# Minibinder substitutions against a bacterial Nudix hydrolase domain-containing protein

Target sequence: MSKSRVSAGLLMYRIVGGVLQVLLVHPGGPFFRTKDEGAWSIPKGEVEPGEDPQAAAVREFAEEIGVEPTGPLLALTPVEQKGGKVVHAWAVEGDCDTGAISCNTFTIEWPPRSGRRAEFAEIDRAAFFGPEEAMRKINAGQAPLIDELEKIVEGLA

Starting binder: MNAFLLLFEIGGIVYKVYYQKLDGKYYATIFYGFDDDLFPKNPKEKDIEISEELFEKMKEVYLAQ

The two are predicted to dock like this:
Amino acid sequence: MSKSRVSAGLLMYRIVGGVLQVLLVHPGGPFFRTKDEGAWSIPKGEVEPGEDPQAAAVREFAEEIGVEPTGPLLALTPVEQKGGKVVHAWAVEGDCDTGAISCNTFTIEWPPRSGRRAEFAEIDRAAFFGPEEAMRKINAGQAPLIDELEKIVEGLA
Amino acid sequence: MNAFLLLFEIGGIVYKVYYQKLDGKYYATIFYGFDDDLFPKNPKEKDIEISEELFEKMKEVYLAQ
Repeated sequence: MSKSRVSAGLLMYRIVGGVLQVLLVHPGGPFFRTKDEGAWSIPKGEVEPGEDPQAAAVREFAEEIGVEPTGPLLALTPVEQKGGKVVHAWAVEGDCDTGAISCNTFTIEWPPRSGRRAEFAEIDRAAFFGPEEAMRKINAGQAPLIDELEKIVEGLA
Repeated sequence: MNAFLLLFEIGGIVYKVYYQKLDGKYYATIFYGFDDDLFPKNPKEKDIEISEELFEKMKEVYLAQ
């Protein structure tokens, strides 16, 4: 029985006052509620069988953030997270209202053995970060995406 | 302290285990099957009764973090 070990996502960035900022999201639910540094990710999700990874990245971004990216997509070098999951990513220049994100929910019994079903957003926070802070926030396996984006942006200056 | 959550990485896979004392018994609820290490889209769970000794040892691990 196969499971997708490939995810695809978008690294949305903006330039504000000459400073690069990148959009990251924080997982919802009880498992990472008190975790911050290293717990953030680019918006991403599984690539479905037969699905084009770039199309998956756009689909997942729209589902998680609630807006469609409109600029050109710049392919980044795929990264490998712990456990062997490969993340394909594209950079896109853009902006969004991080206070108005709209994403899917999941439901679990929480706490365990309580008889209570609790609904959690898949993402509980979104924010733009400068490069230094983004490097501290992001899942360590995704950190090379930030470095690569910085070099691309510098080369365009 | 009657409940706490620990994360374990074994073989590159992160397991999330909720330990609790409830009605004089001790339990570990293991959450697994995440397709994304950060976003639990369809988490699965296995709940087992554990010994007081194991519960107290894991509590020591939790408090040492």

All structures and binding effects described here are predicted by computation, not measured.

## Round 1: E9→R

The substitution is predicted to be neutral. E9, in the binder's first strand, forms a salt bridge with target K82, whereas arginine finds no lasting partner. That ion pair appears dispensable, and the parent sequence stays.

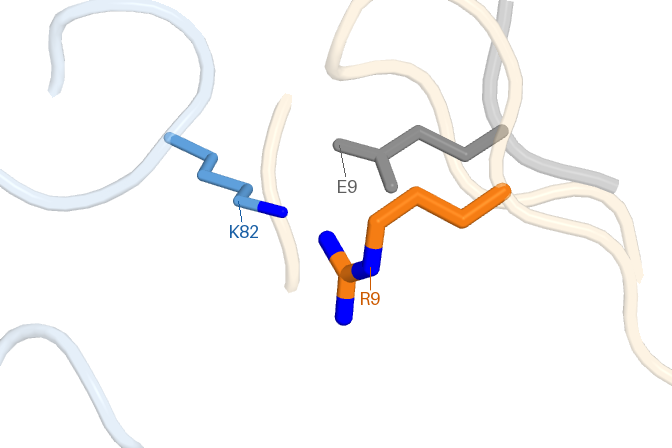
E9→R near target K82, with the old side chain in gray, the new one in orange and target residues in blue. Throughout, dashed lines are the polar contacts of just the one model drawn; the text follows the consensus of the predictions, so the two can differ.

## Round 2: G12→Q/Y18→I

The modelled interaction gets much weaker, and no reliable binding pose emerges. In the parent sequence, binder loop residue G12 only grazes target K82 and G83, while Y18 in the second strand lies against target W110, P111 and P112. Losing that aromatic ring is a plausible cause, but the two substitutions are not separated here.

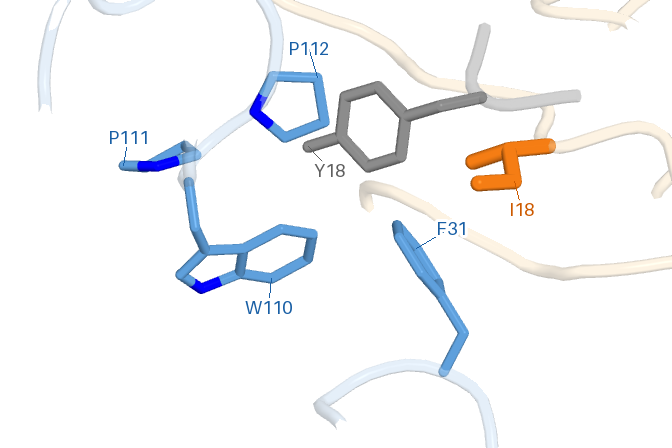
Y18→I with target F31, W110, P111 and P112.

## Round 3: D47→Q

The predicted effect is neutral. D47, in the binder's fourth strand, gives up its salt bridge to target R113, and glutamine only brushes P112 and R113. Small gains elsewhere, including binder Q20 against target P112, may compensate.

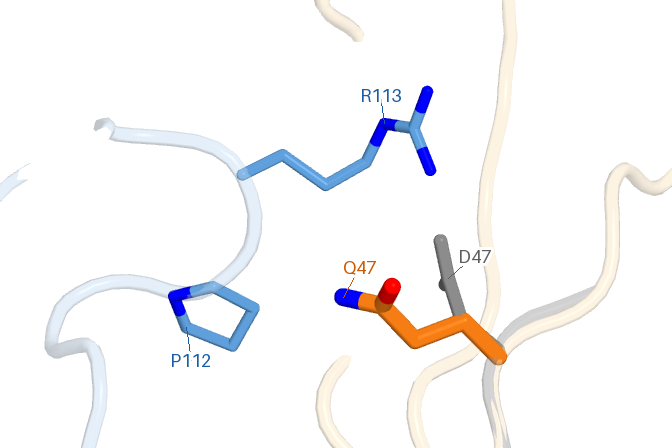
D47→Q beside target P112 and R113.

## Round 4: D35→Y/K41→V

Modelled binding is essentially unchanged. Replacing binder loop residue D35 removes a like-charge encounter with target E46, along with a backbone hydrogen bond to K85. Valine at binder position 41 forfeits salt bridges to target E60 and E64. The effects may cancel, or each may be small.

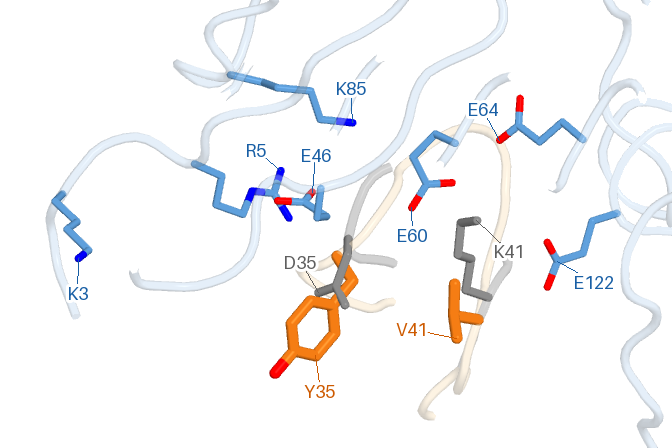
D35→Y/K41→V among target R5, E46, E60, E64 and K85.

## Round 5: K41→N

This substitution is predicted to be neutral. The binder trades its salt bridges with target E60 and E64 for a hydrogen bond to E46, suggesting that it does not depend on a positive charge here.

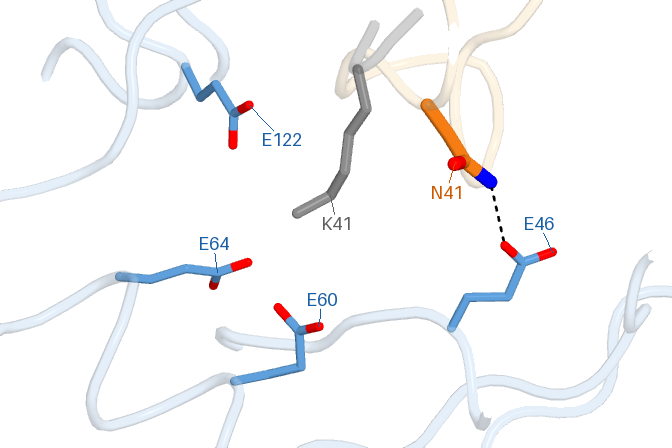
K41→N with target E46, E60, E64 and E122.

## Round 6: L22→M

The modelled interaction holds steady. Leucine and methionine both rest against target R113 from the binder's second strand, so one nonpolar side chain seems to serve as well as the other.

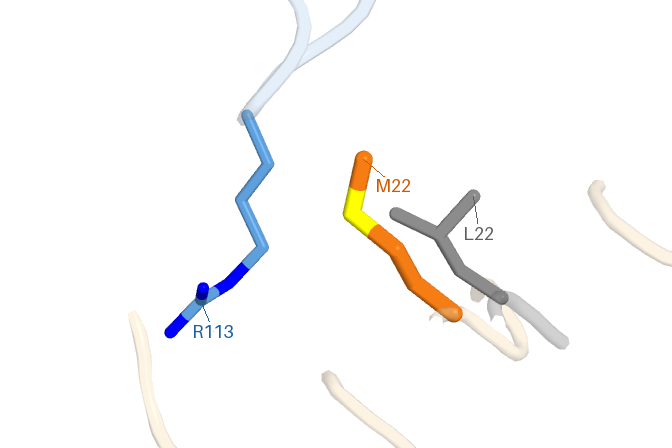
L22→M next to target R113.

## Round 7: P43→Y/E45→K

The modelled interaction gets stronger, and this design becomes the parent sequence. Binder loop residue P43 hardly reaches target I108, whereas tyrosine meets the ring of target F31. In the binder's fourth strand, E45 sits near the like-charged target E109, and lysine turns that repulsion into a salt bridge. Both changes make chemical sense, though their separate contributions are unknown.

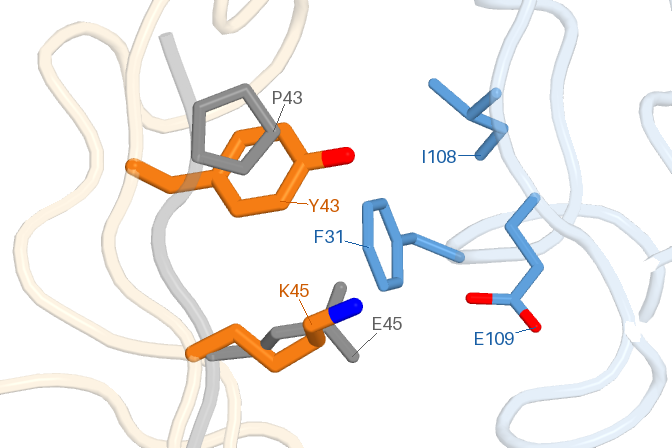
P43→Y/E45→K with target F31, I108 and E109, the old binder laid onto the new pose.

## Round 8: V61→I

No real change in binding is predicted. Position 61 lies in the binder's helix, where neither side chain makes sustained contact with the target.

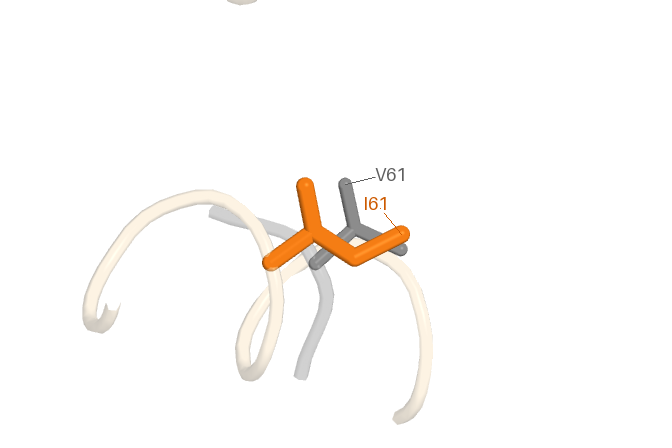
V61→I, with no target residue close enough to be drawn.

## Round 9: Y18→I

On its own, this substitution is predicted to be strongly deleterious, leaving no dependable pose. Binder Y18 offers a broad, flat face to target W110, P111 and P112, and aromatic rings pair well with both tryptophan and proline. The shorter, branched isoleucine probably cannot cover that surface. This substitution could also account for the outcome of round 2.

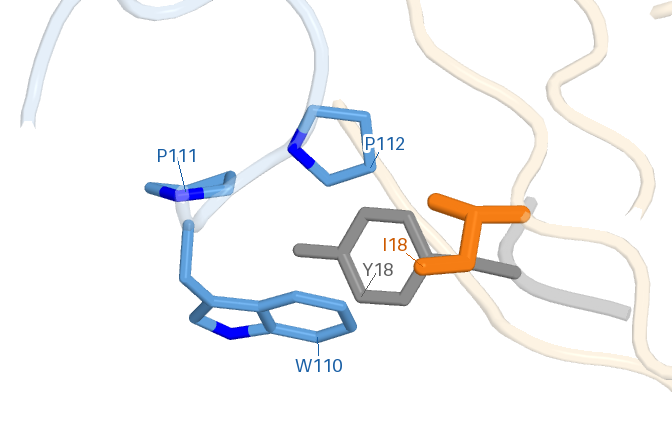
Y18→I against target W110, P111 and P112.

## Round 10: E9→N/D36→Q

The modelled interaction becomes far weaker. Binder position 9 loses its salt bridge to target K82. In the binder's loop, D36 loses salt bridges to target K44 and K85, and glutamine makes only a backbone hydrogen bond to Q81. The pose shifts, and binder L38 leaves target A39 and N139. Since position 9 tolerated charge reversal earlier, D36→Q is the likelier cause, although it is not isolated.

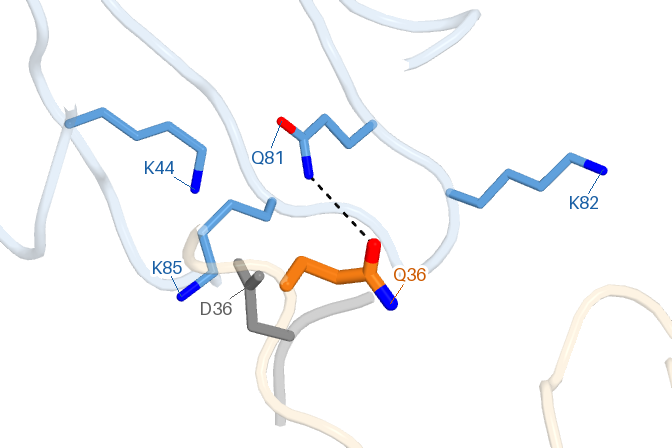
D36→Q among target K44, Q81, K82 and K85.

## Round 11: D35→T

Threonine here is predicted to be deleterious. In this parent sequence, binder D35 pairs with target R5, and threonine instead makes a backbone hydrogen bond to K85. The pose moves, separating binder D36 from target K85 and binder L38 from target A39 and N139. Position 35 accepted tyrosine in round 4, in a different background, so the rearrangement may matter more than the lost charge.

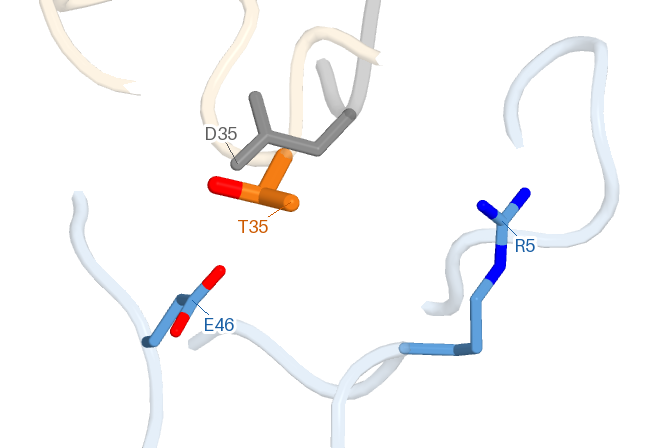
D35→T near target R5 and E46.

## Round 12: D37→S

The modelled interaction weakens. Binder loop residue D37 hydrogen-bonds to target Q81 and N139, while the shorter serine merely skims F32 and Q81. Binder L38 also loses contact with N139. Serine seems to give up the polar links without supplying anything in their place.

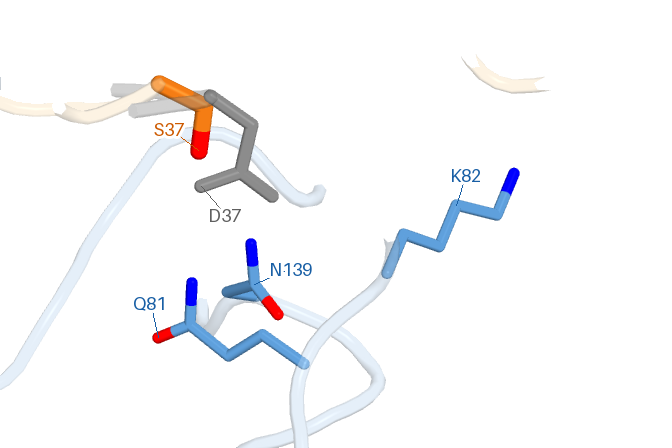
D37→S with target Q81, K82 and N139.

## Round 13: K16→P

Proline is predicted to be beneficial and is carried into the parent sequence. K16, in the binder's second strand, touches target F31, whereas proline contacts both F31 and F32. Binder V14 and F34 also reach target F32, and V14 meets K35, although binder E9 and D36 lose their salt bridges. Proline often disrupts strands, but here its compact, nonpolar ring probably lets the sheet settle against the two phenylalanines.

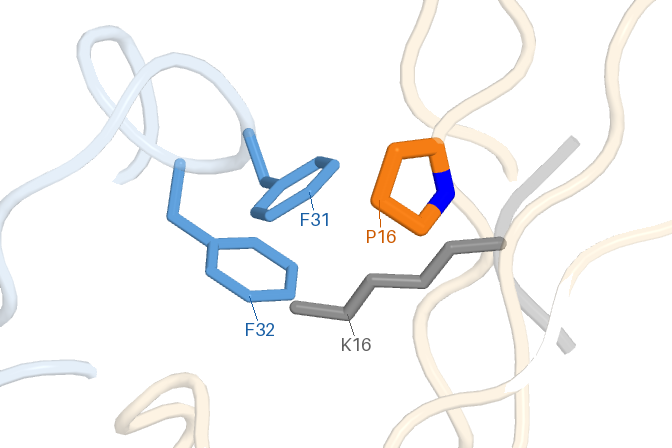
K16→P beside target F31 and F32.

## Round 14: L5→D/D37→Y

Together these are predicted to be neutral. Position 5, in the binder's first strand, touches target F31 with either side chain. Binder D37, by now paired with target K44 and K85, becomes a tyrosine lying against F32, K35 and A39. The pose shifts, and binder D36 takes over both salt bridges while V14 and P16 lose target F32. The gains and losses appear to balance.

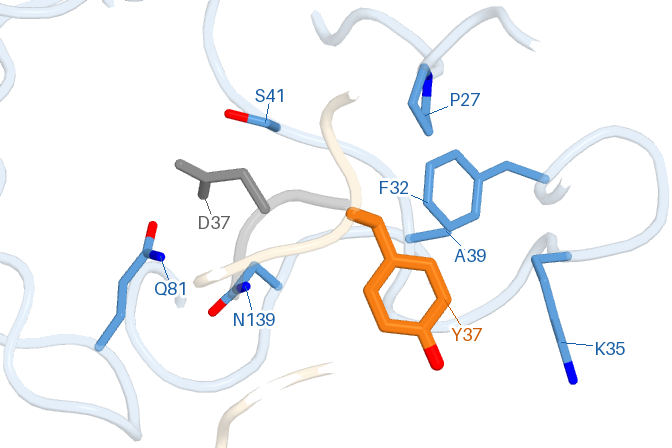
D37→Y with target P27, F32, K35, A39, Q81 and N139.

## Round 15: G12→E

Predicted binding stays about level. The binder's loop exchanges a backbone hydrogen bond to target K82 for a salt bridge with it. Binder E9 gains target K35, and binder D35 loses target R5. As in round 1, an ion pair with K82 seems to count for little.

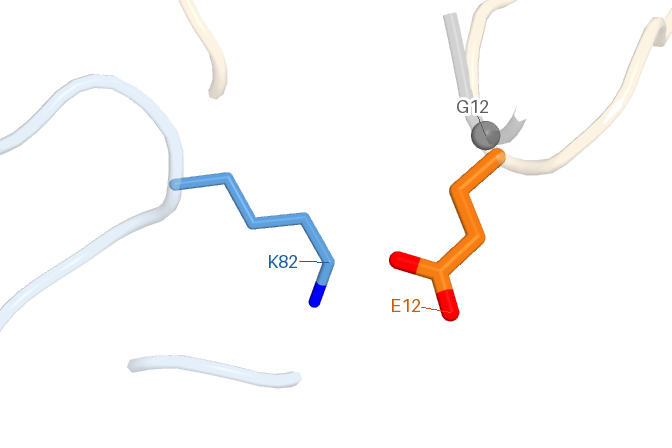
G12→E next to target K82.

## Round 16: L7→M/D36→A

The pair is predicted to be deleterious. Methionine in the binder's first strand keeps the contact with target K35 and adds F32. Alanine, however, cannot reproduce the side-chain hydrogen bonds from binder D36 to target Q81, N139 and the K82 backbone. Their loss is the more evident explanation, though methionine may contribute.

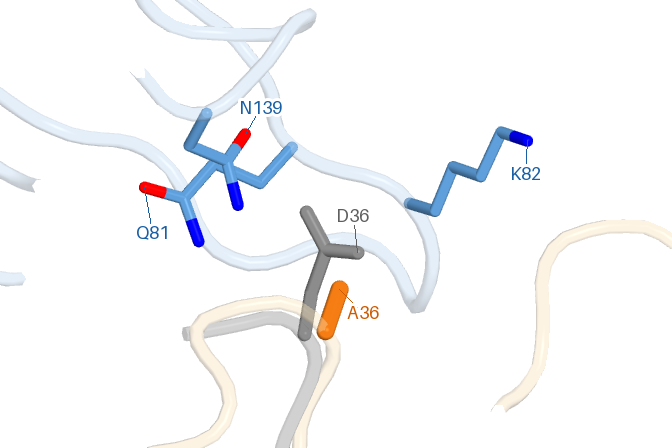
D36→A among target Q81, K82 and N139.

## Round 17: L7→F/F39→Y

The modelled interaction gets weaker. Phenylalanine at binder position 7 adds target F32 to the existing K35 contact. Binder loop residue F39 lies against target H26, P27 and I123, whereas tyrosine hydrogen-bonds to E122 instead, and binder L38 loses target K35. The contacts do not settle the cause, but this round and round 16 both enlarge L7, which might crowd the site.

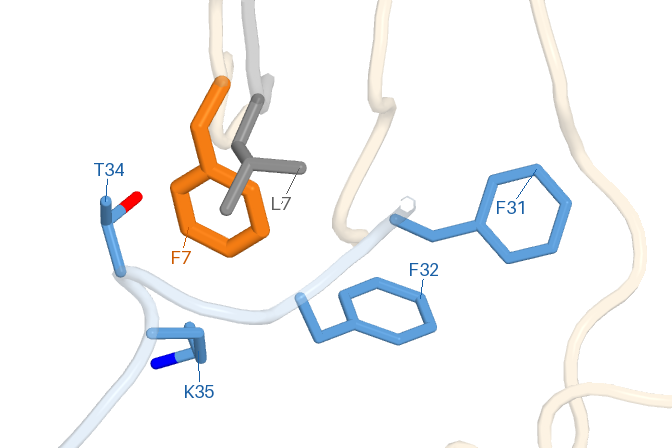
L7→F with target F31, F32, T34 and K35.

## Round 18: F39→D

The substitution is predicted to be beneficial and enters the parent sequence. Binder position 39 gives up target H26, P27 and I123, and aspartate has no persistent partner. Elsewhere, binder E9 pairs with target K35, Q20 meets R113, and P40 moves from target F31 to G28. Removing the bulky ring may let the loop sit more comfortably, but the contacts do not clearly explain the gain.

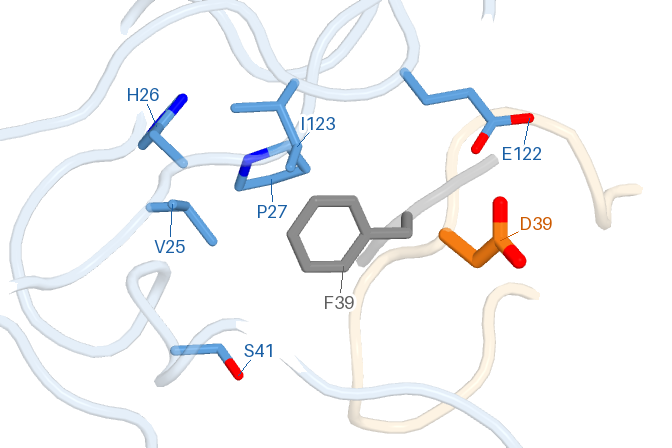
F39→D near target V25, H26, P27, S41, E122 and I123.

## The resulting design

The best design carries K16→P/F39→D/P43→Y/E45→K. Its modelled interaction is much stronger than that of the starting binder, and its interface is predicted with confidence.

Final binder: MNAFLLLFEIGGIVYPVYYQKLDGKYYATIFYGFDDDLDPKNYKKKDIEISEELFEKMKEVYLAQ

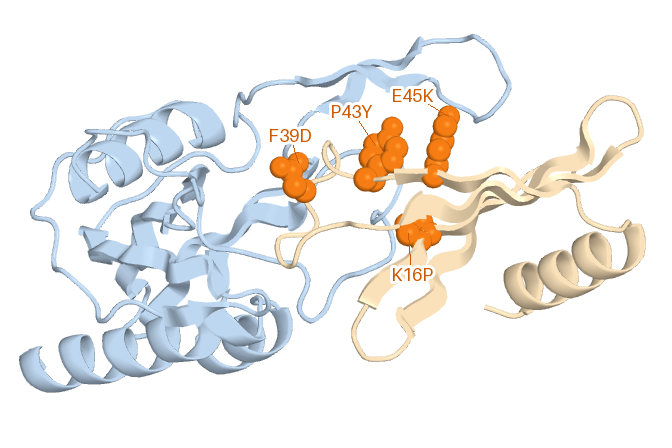
The final complex, with the target in pale blue, the binder in pale orange and side chains that differ from the start as orange spheres.

## What this target wants from a binder

The predictions favor a binder sheet that covers two nonpolar patches on the target. At target W110, P111 and P112, the clearest need is for the aromatic ring of binder Y18, supported by binder T29 and F31. Target F31 and F32 suit the compact P16, with binder V14, F34, L38 and Y43 around them.

On the polar side, the predictions favor aspartates at binder positions 36 and 37, which address target K44, Q81, K82, K85 and N139. Lysine at binder position 45 complements target E109, though it is tested only together with Y43. Position 39 fares better as aspartate than as phenylalanine, despite making fewer contacts.

The substitutions to avoid are Y18→I above all, then D35→T and D37→S in the backgrounds tried. Replacing D36 or enlarging L7 also looks unfavorable, on evidence from paired substitutions alone. Salt bridges from binder positions 9, 12, 41 and 47 make little predicted difference, so an added contact is not by itself a sign of a better design.